User: The target is the ribonuclease VapC from Spirochaetota. The site combines greasy helical side chains, a loop with exposed backbone, and several positive charges, so a binder has to cover nonpolar surface without stranding polar groups. The design is a 93-residue minibinder.

Target sequence: MILWDVNLWVYAFRSDSPLHRIAHAELDRGSRSGDAYLFCPLVAASFLRLVTNPRIFVRPSGIEEAWAFADALESRERAVRADLDPMTYGVFKHVCLIAKAAGNRVPDALLASIAIRHGATFVTADRGFGRFAGLACRYLDA

Starting binder: GEEDEEAEQEFQQLLGKLLVIFQGPKYANKKKIRNSPKARKAFKKKMAKAYDKKVKEMVKKMKKSKHSKKLMKLFPKNKKLIKRMKEVFLESI

Predicted complex (target, then binder):
Amino acid sequence: MILWDVNLWVYAFRSDSPLHRIAHAELDRGSRSGDAYLFCPLVAASFLRLVTNPRIFVRPSGIEEAWAFADALESRERAVRADLDPMTYGVFKHVCLIAKAAGNRVPDALLASIAIRHGATFVTADRGFGRFAGLACRYLDA
Amino acid sequence: GEEDEEAEQEFQQLLGKLLVIFQGPKYANKKKIRNSPKARKAFKKKMAKAYDKKVKEMVKKMKKSKHSKKLMKLFPKNKKLIKRMKEVFLESI
Repeated sequence: MILWDVNLWVYAFRSDSPLHRIAHAELDRGSRSGDAYLFCPLVAASFLRLVTNPRIFVRPSGIEEAWAFADALESRERAVRADLDPMTYGVFKHVCLIAKAAGNRVPDALLASIAIRHGATFVTADRGFGRFAGLACRYLDA
Repeated sequence: GEEDEEAEQEFQQLLGKLLVIFQGPKYANKKKIRNSPKARKAFKKKMAKAYDKKVKEMVKKMKKSKHSKKLMKLFPKNKKLIKRMKEVFLESI
């Protein structure tokens, strides 16, 4: 069971990203022939917000194209839906308090908590996720 | 290298199981402890013992792992973290 960081969705979707090739290969392999992966609406929502945001991209993506990408990942046989449940909320509170996560780190703590709750390996290019106790990370390096 | 990353992943998965097992609202009988400081204190003592027992089980699993040498080095380096995880859990009750 794996969970991809939202930034890997962005890199795989945007061919102009520095890590595009590595992220595209990761999501392509994982969605077709790899382990089961968590599909989380929270990650999809963050992806849609990021790729359509003109404050982030000079040429933002269209919302229809971004949804087609999210739908393709959601529809795969290996996709396992991960909704926020009371157990995830409990894990999230403890992860935040242990790591002293505040401000902009709180969304990262929530992603970490989803992975921990489901026993998933979190796949990311951001070594900053090593701060979360209980999060098993697999790092993608350029 | 890659083997070091796999050992770190296994160590974190074991810590992650502690986080999932020990959640304050999940273990609390809210009626029995809601309005009784004495009952709450006794329950915290019981949960502290259960936490320590699960950590001992975790150490036994680390000794049987294919990464046992690296895990047994990681565990002492993280004793303060495991203690803080326990404290956060007990304060949540």

How do they fit together?

Advisor: All structures and binding effects here are model predictions, and experiments could disagree. The binder's helix 1 runs along the target's Gly134 to Cys137 and on past Ile116 and Met87. Its helix 3 lies against the target's His94, Leu97 and Ile98. Each round makes substitutions in the best binder so far, the incumbent.

User: What is the expected outcome of Gln12 to Tyr, Leu19 to Asn, Gln23 to Asp and Lys26 to Phe?

Advisor: Binding is likely much impaired, and no reliable complex emerges. Gln12 hydrogen-bonds to the backbone of the target's Gly134, while Leu19 and Gln23 cover its Ile116 and Met87. Disturbing that bond or putting more polar groups on nonpolar surface could each be costly, but the effects cannot be separated.

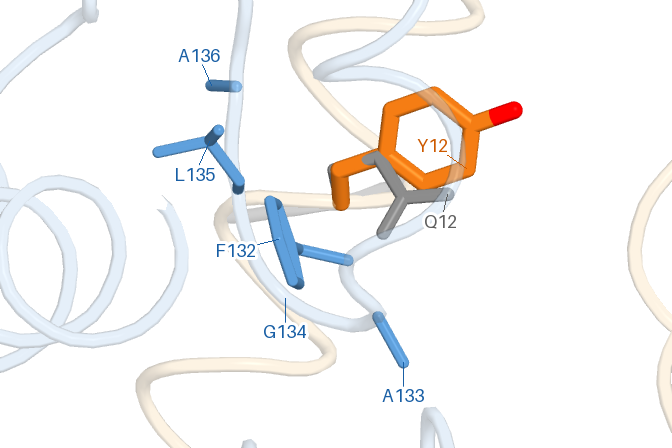
Gln12 to Tyr, overlaid on the earlier pose near target Phe132 to Ala136, with the old side chain gray, the new one orange and target residues blue. In every panel, a dashed line is a polar contact in that particular model; the discussion ignores those that don't recur across predictions.

User: How does a variant with Gln9 to Arg, Lys17 to Arg, Leu19 to Ile and Gln23 to Thr compare in affinity?

Advisor: It is predicted to outperform the starting design and becomes the incumbent. Arg9 gives up a hydrogen bond to the backbone of the target's Cys137 but extends its packing to Arg138. Ile19 shifts from the target's Ile116 to Val91 and Ile98, and Thr23 from Met87 to Gly90, Val91 and His94. Position 17 still makes no lasting contact. Compact, branched side chains may fit this helical surface better, though no single substitution can take the credit.

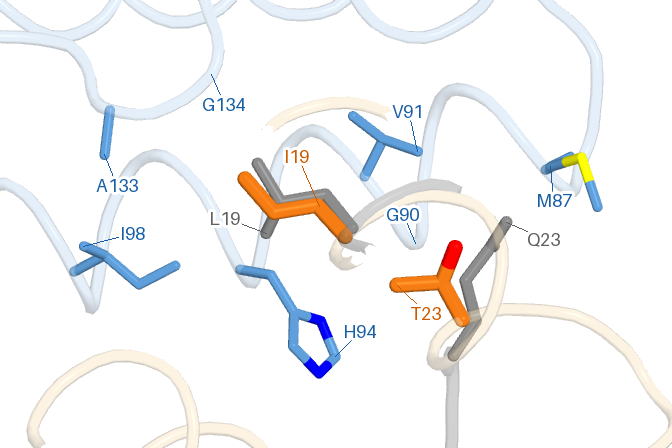
Leu19 to Ile and Gln23 to Thr among target Met87, Gly90, Val91, His94 and Ile98.

User: How is binding affected by Gly16 to His?

Advisor: Negatively, in the prediction. Gly16 only grazes the target's Ile116 and Gly134, whereas histidine hydrogen-bonds to the Ile116 backbone and rests on Gly134. Despite those and other gains, the binder's Gln13, Ile19 and Val20 lose their hold on target Ala136, Ile98 and Ile116, respectively. The ring probably needs more room than is available.

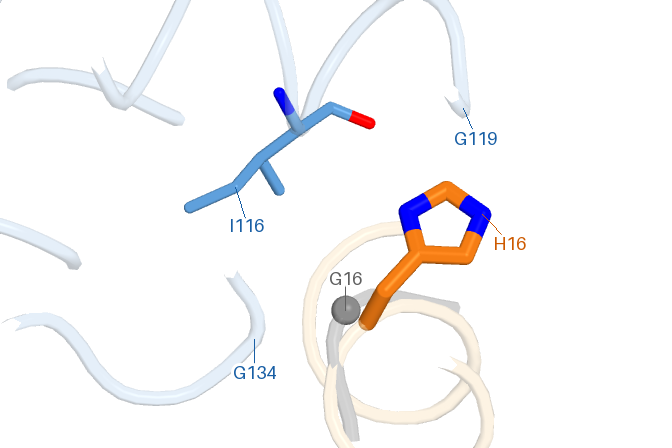
Gly16 to His beside target Ile116, Gly119 and Gly134.

User: Is Gln13 to Val an upgrade?

Advisor: No, it is predicted to be a sideways move, so Gln13 stays. Glutamine lies against the target's Ala136 and valine hardly reaches it, which suggests that this contact contributes little.

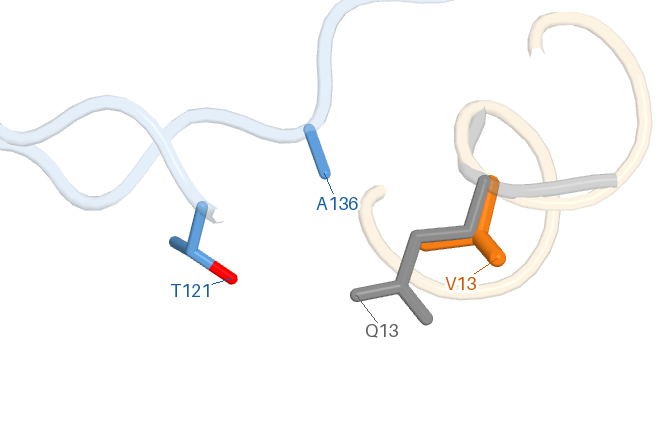
Gln13 to Val near target Thr121 and Ala136.

User: Give the expected outcome of Arg9 to Gln, Val20 to Ile, Thr23 to Phe and Lys56 to Glu.

Advisor: Binding is likely far weaker than the incumbent's. Gln9 recovers the backbone bond to the target's Cys137 but leaves Arg138. Ile20 adds the target's Arg117 to its Ile116 contact, and position 56, in helix 2, stays off the interface. Phe23 keeps the target's His94 but loses Gly90 and Val91, so the ring may be too big for threonine's niche, although it is not tested alone.

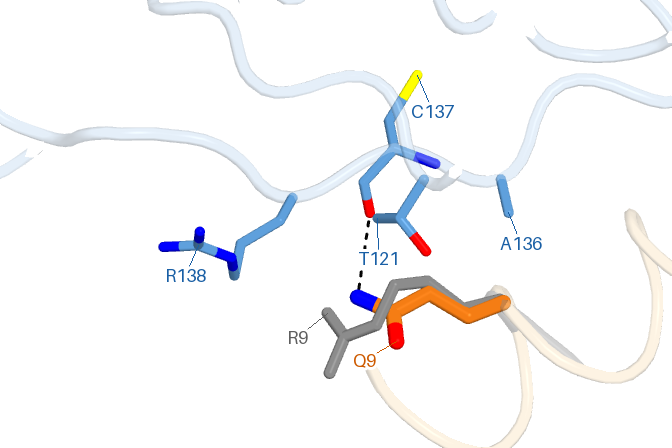
Arg9 to Gln beside target Ala136, Cys137 and Arg138.

User: How does Glu5 to Pro, with Arg9 to Phe, Val88 to Phe and Ser92 to Pro, compare?

Advisor: Its predicted affinity falls short. Phe9 adds the target's Thr121, and the binder's Glu6 forms a salt bridge with target Arg138. However, Phe88 loses the target's His94, the prolines give up faint contacts with its Arg127 and His94, and Gln12 no longer packs against its Gly134. Proline lacks a backbone NH, so it may also unsettle the helices.

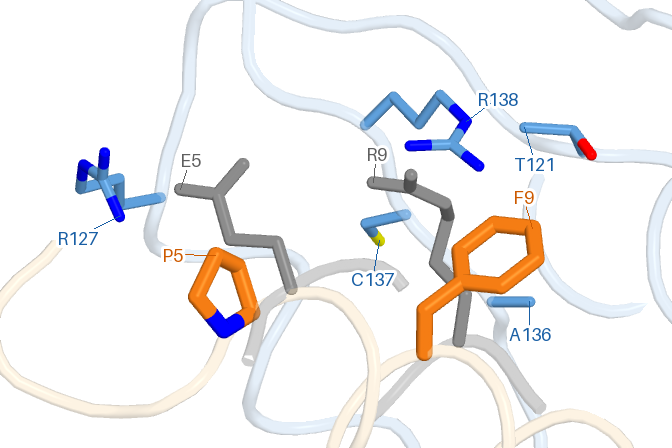
Arg9 to Phe and Glu5 to Pro near target Thr121, Arg127 and Ala136 to Arg138.

User: What do Arg9 to Leu, Val20 to Glu, Pro25 to Val and Val88 to Tyr do to binding?

Advisor: They are predicted to harm it severely, leaving no trustworthy pose. Glu20 would put a charge where valine covers the target's Ile116. Tyr88 would need more space where valine meets the target's His94, Leu97 and Ile98. Either is a plausible cause, but the other substitutions may contribute.

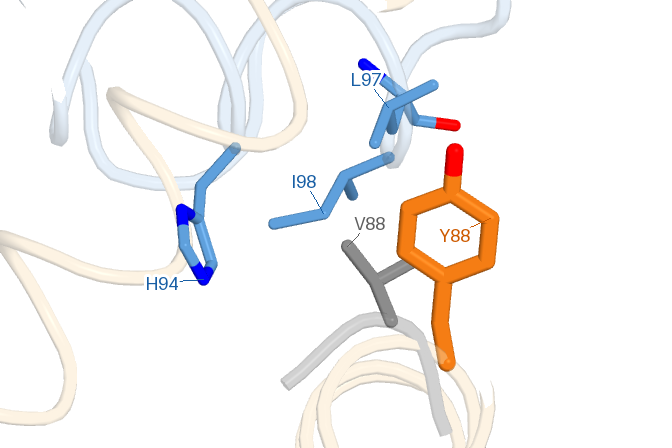
Val88 to Tyr, overlaid on the earlier pose beside target His94, Leu97 and Ile98.

User: Would Gly16 to Met be an upgrade?

Advisor: No, it is a large predicted downgrade, with no dependable binding arrangement. Methionine is flexible and nonpolar, yet it fares even worse than histidine. The likely lesson is that helix 1 passes so close to the target's Ile116 and Gly134 that a large side chain gets in the way.

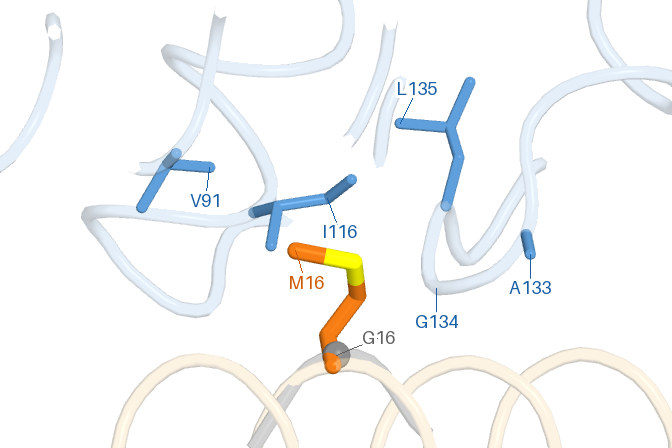
Gly16 to Met, overlaid on the earlier pose among target Val91, Ile116 and Ala133 to Leu135.

User: What is expected from Leu81 to Gln?

Advisor: Binding is likely comparable, and the incumbent stands. Both side chains rest on the target's Ala133, so this spot appears to tolerate a polar group. The binder's Arg84 loses its bond to the backbone of target Ile98 and its packing against Lys100, at no evident cost.

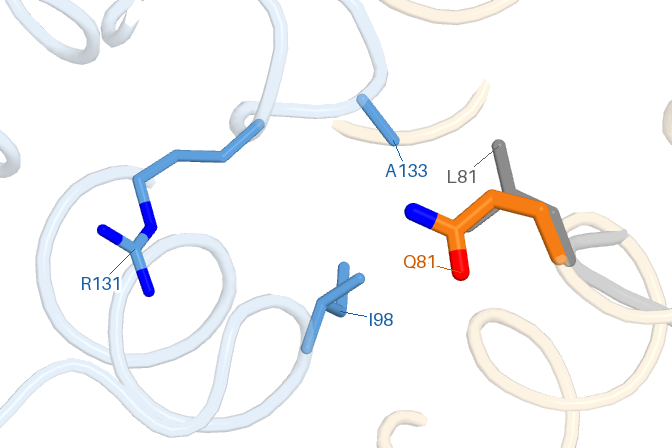
Leu81 to Gln near target Ile98, Arg131 and Ala133.

User: How does the Met85 to Glu variant compare in affinity?

Advisor: It is computed to fall short. Glutamate still lies against the target's Ile98, as methionine does, so the chemistry probably matters more than the contact. A carboxylate beside a hydrocarbon side chain sheds water without gaining a polar partner.

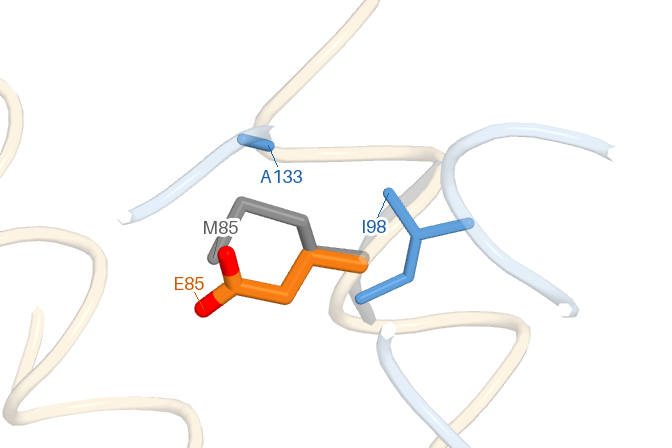
Met85 to Glu near target Ile98 and Ala133.

User: How is binding affected by Arg9 to Leu, Leu81 to Ile, Arg84 to Glu and Met85 to Val?

Advisor: For the worse, by prediction. Leu9 loses the target's Arg138, while Ile81 and Val85 keep its Ala133 and Ile98. Glu84 removes a like-charge pairing with the target's Lys100, but it scarcely reaches that residue and forfeits arginine's hydrogen bonds to the Leu97 and Ile98 backbone. Those bonds may outweigh the repulsion, though this combination cannot establish that.

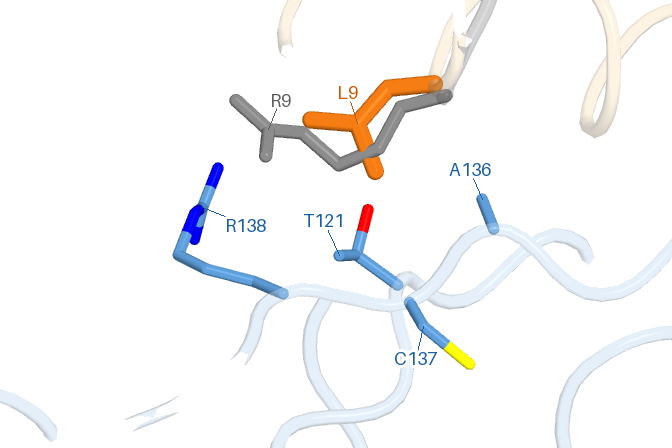
Arg9 to Leu beside target Thr121 and Ala136 to Arg138.

User: Is Lys26 to Ile an upgrade?

Advisor: Yes, it is a predicted upgrade and becomes the incumbent. Lys26 has no stable partner, and isoleucine only brushes the target's His94. Nearby, Ile19 gains the target's Ile116, while Thr23 gains its Met87 and a hydrogen bond to His94. The benefit may be indirect, through better seating of helix 1.

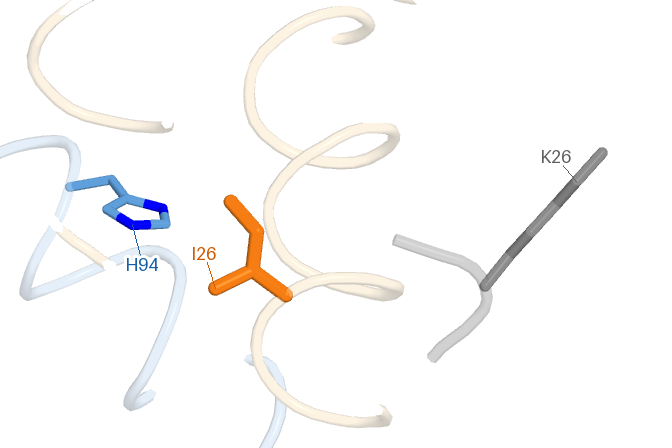
Lys26 to Ile near target His94, with the old binder overlaid on the new pose.

User: Give the expected outcome of Gln12 to Ile, Gln13 to His, Tyr27 to Val and Arg84 to Ala.

Advisor: Binding is likely greatly impaired, with no credible complex. Isoleucine and alanine cannot make the side-chain hydrogen bonds that Gln12 and Arg84 offer the target's backbone, and valine may not reach the target's Gly90 as Tyr27 does. Which loss matters most is unresolved.

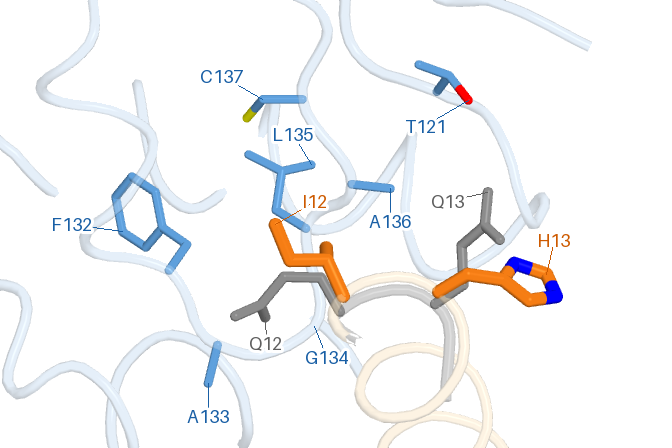
Gln12 to Ile and Gln13 to His, overlaid on the earlier pose along target Phe132 to Cys137.

User: How does Arg9 to Met, with Gln13 to Asp, Met85 to Leu and Phe89 to Leu, compare?

Advisor: It trails the incumbent in predicted affinity. Met9 trades the target's Ala136 for Thr121 and Arg138, and Asp13 hardly meets Ala136. Leu85 keeps the target's Ile98, but Leu89 retains only His94, whereas phenylalanine spans both. Gln12 also slips off target Ala136 and Ile19 off Ile116, so thinner packing overall may be responsible.

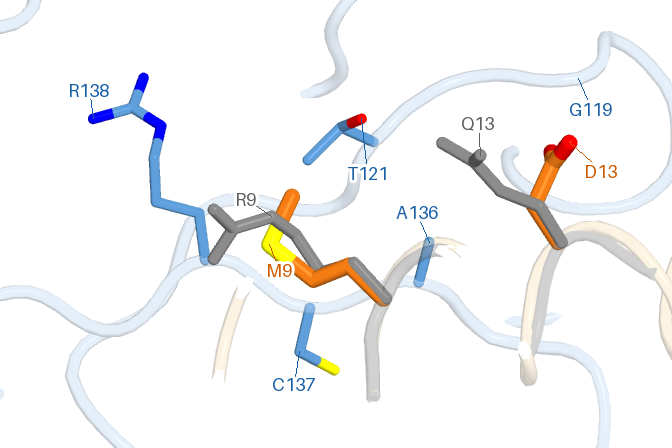
Arg9 to Met and Gln13 to Asp near target Gly119, Thr121 and Ala136 to Arg138.

User: What happens to binding with Arg9 to Trp, Leu15 to Asp, Gly16 to Ser and Phe89 to Asp?

Advisor: It drops sharply in the prediction, and no convincing pose is found. Asp89 would replace a ring on the target's His94 and Ile98 with a charge, Asp15 would bring another near its Gly134, and Ser16 adds a side chain where space seems scarce. Their shares of the damage, and that of Trp9, are unknown.

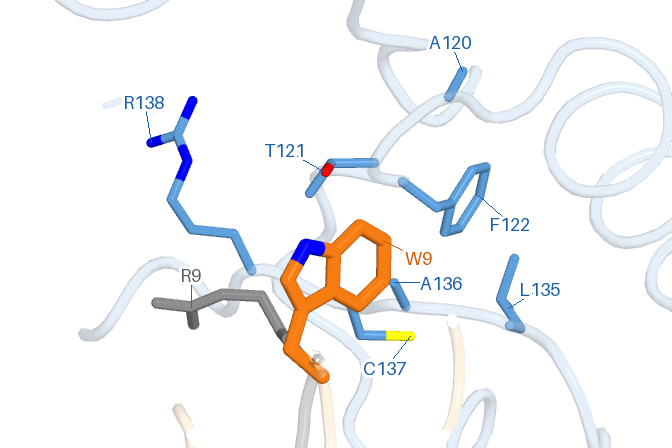
Arg9 to Trp, overlaid on the earlier pose near target Ala120 to Phe122 and Leu135 to Arg138.

User: Is Thr23 to Arg an upgrade?

Advisor: No, it is a predicted downgrade. Arginine keeps the target's Met87 and Gly90 but loses Val91 and all contact with His94, including the hydrogen bond. Phe89 also comes off the target's Ile98, and Ile19 exchanges Ile116 for Val91. Threonine's methyl and hydroxyl seem to suit this mixed niche better than a long, charged chain.

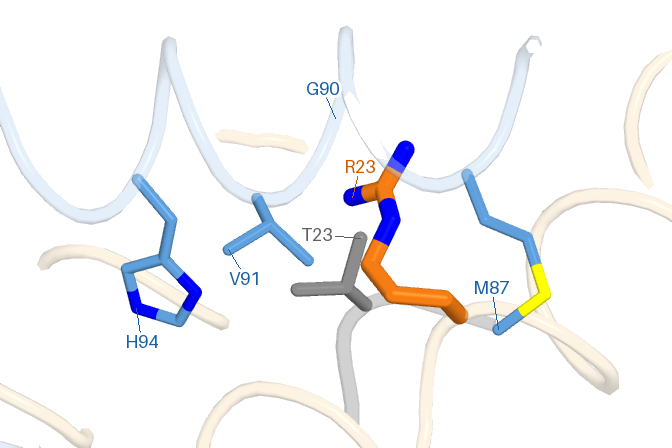
Thr23 to Arg among target Met87, Gly90, Val91 and His94.

User: What is expected from Arg9 to Pro, Gln12 to Glu, Gln13 to Glu and Ile26 to Val?

Advisor: Binding is likely much weaker, and the model settles on no reliable complex. Proline could distort helix 1 beside the target's Ala136 and Cys137, and Glu12 lacks the amide that can donate a hydrogen bond to its Gly134 backbone. Neither explanation is tested separately.

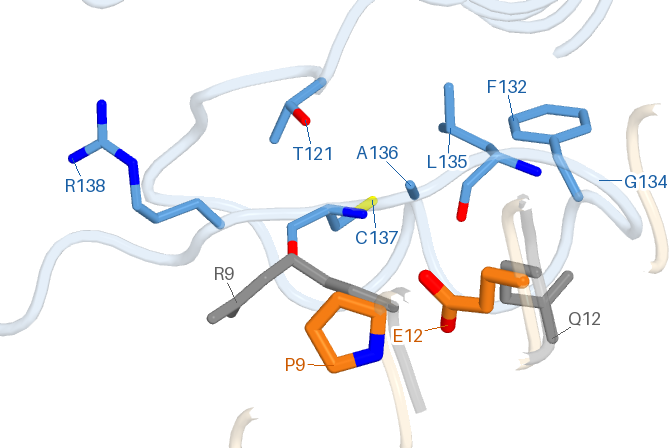
Gln12 to Glu and Arg9 to Pro, overlaid on the earlier pose along target Gly134 to Arg138.

User: Which design is best overall, and what does this target want?

Advisor: The best carries Gln9 to Arg, Lys17 to Arg, Leu19 to Ile, Gln23 to Thr and Lys26 to Ile. It is predicted to bind better than the start, with a confidently modelled interface.

Final binder: GEEDEEAEREFQQLLGRLIVIFTGPIYANKKKIRNSPKARKAFKKKMAKAYDKKVKEMVKKMKKSKHSKKLMKLFPKNKKLIKRMKEVFLESI

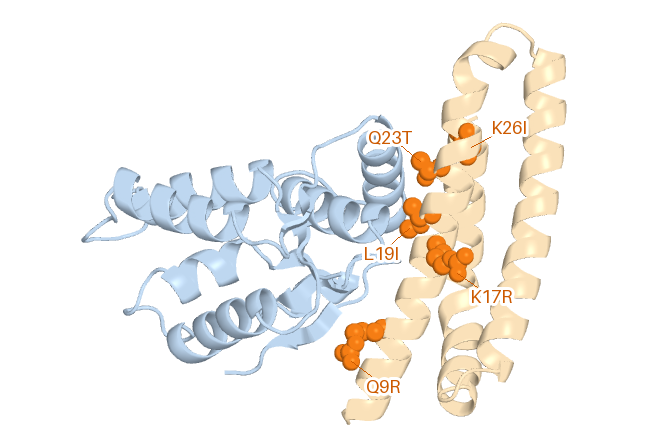
The whole final complex, with the target pale blue, the binder pale orange and side chains that differ from the start as orange spheres.

On helix 1, the predictions favor glycine at 16, compact nonpolar residues at 19 and 20 over the target's Val95, Ile98, Ile116 and Met87, threonine at 23 bonding to its His94, and isoleucine over lysine at 26. On helix 3, they favor nonpolar cover for the target's Ile98 and His94 from Met85, Val88 and Phe89. Gln12 and Arg84 supply hydrogen bonds to the target's backbone and look worth keeping. The evidence for positions 9, 12, 19, 20, 84, 88 and 89 comes only from combined substitutions. Position 13 tolerates valine and position 81 glutamine.

The predictions argue against bulk at 16, large side chains at 23 and carboxylates against the nonpolar patch, and more tentatively against prolines in the contacting helices.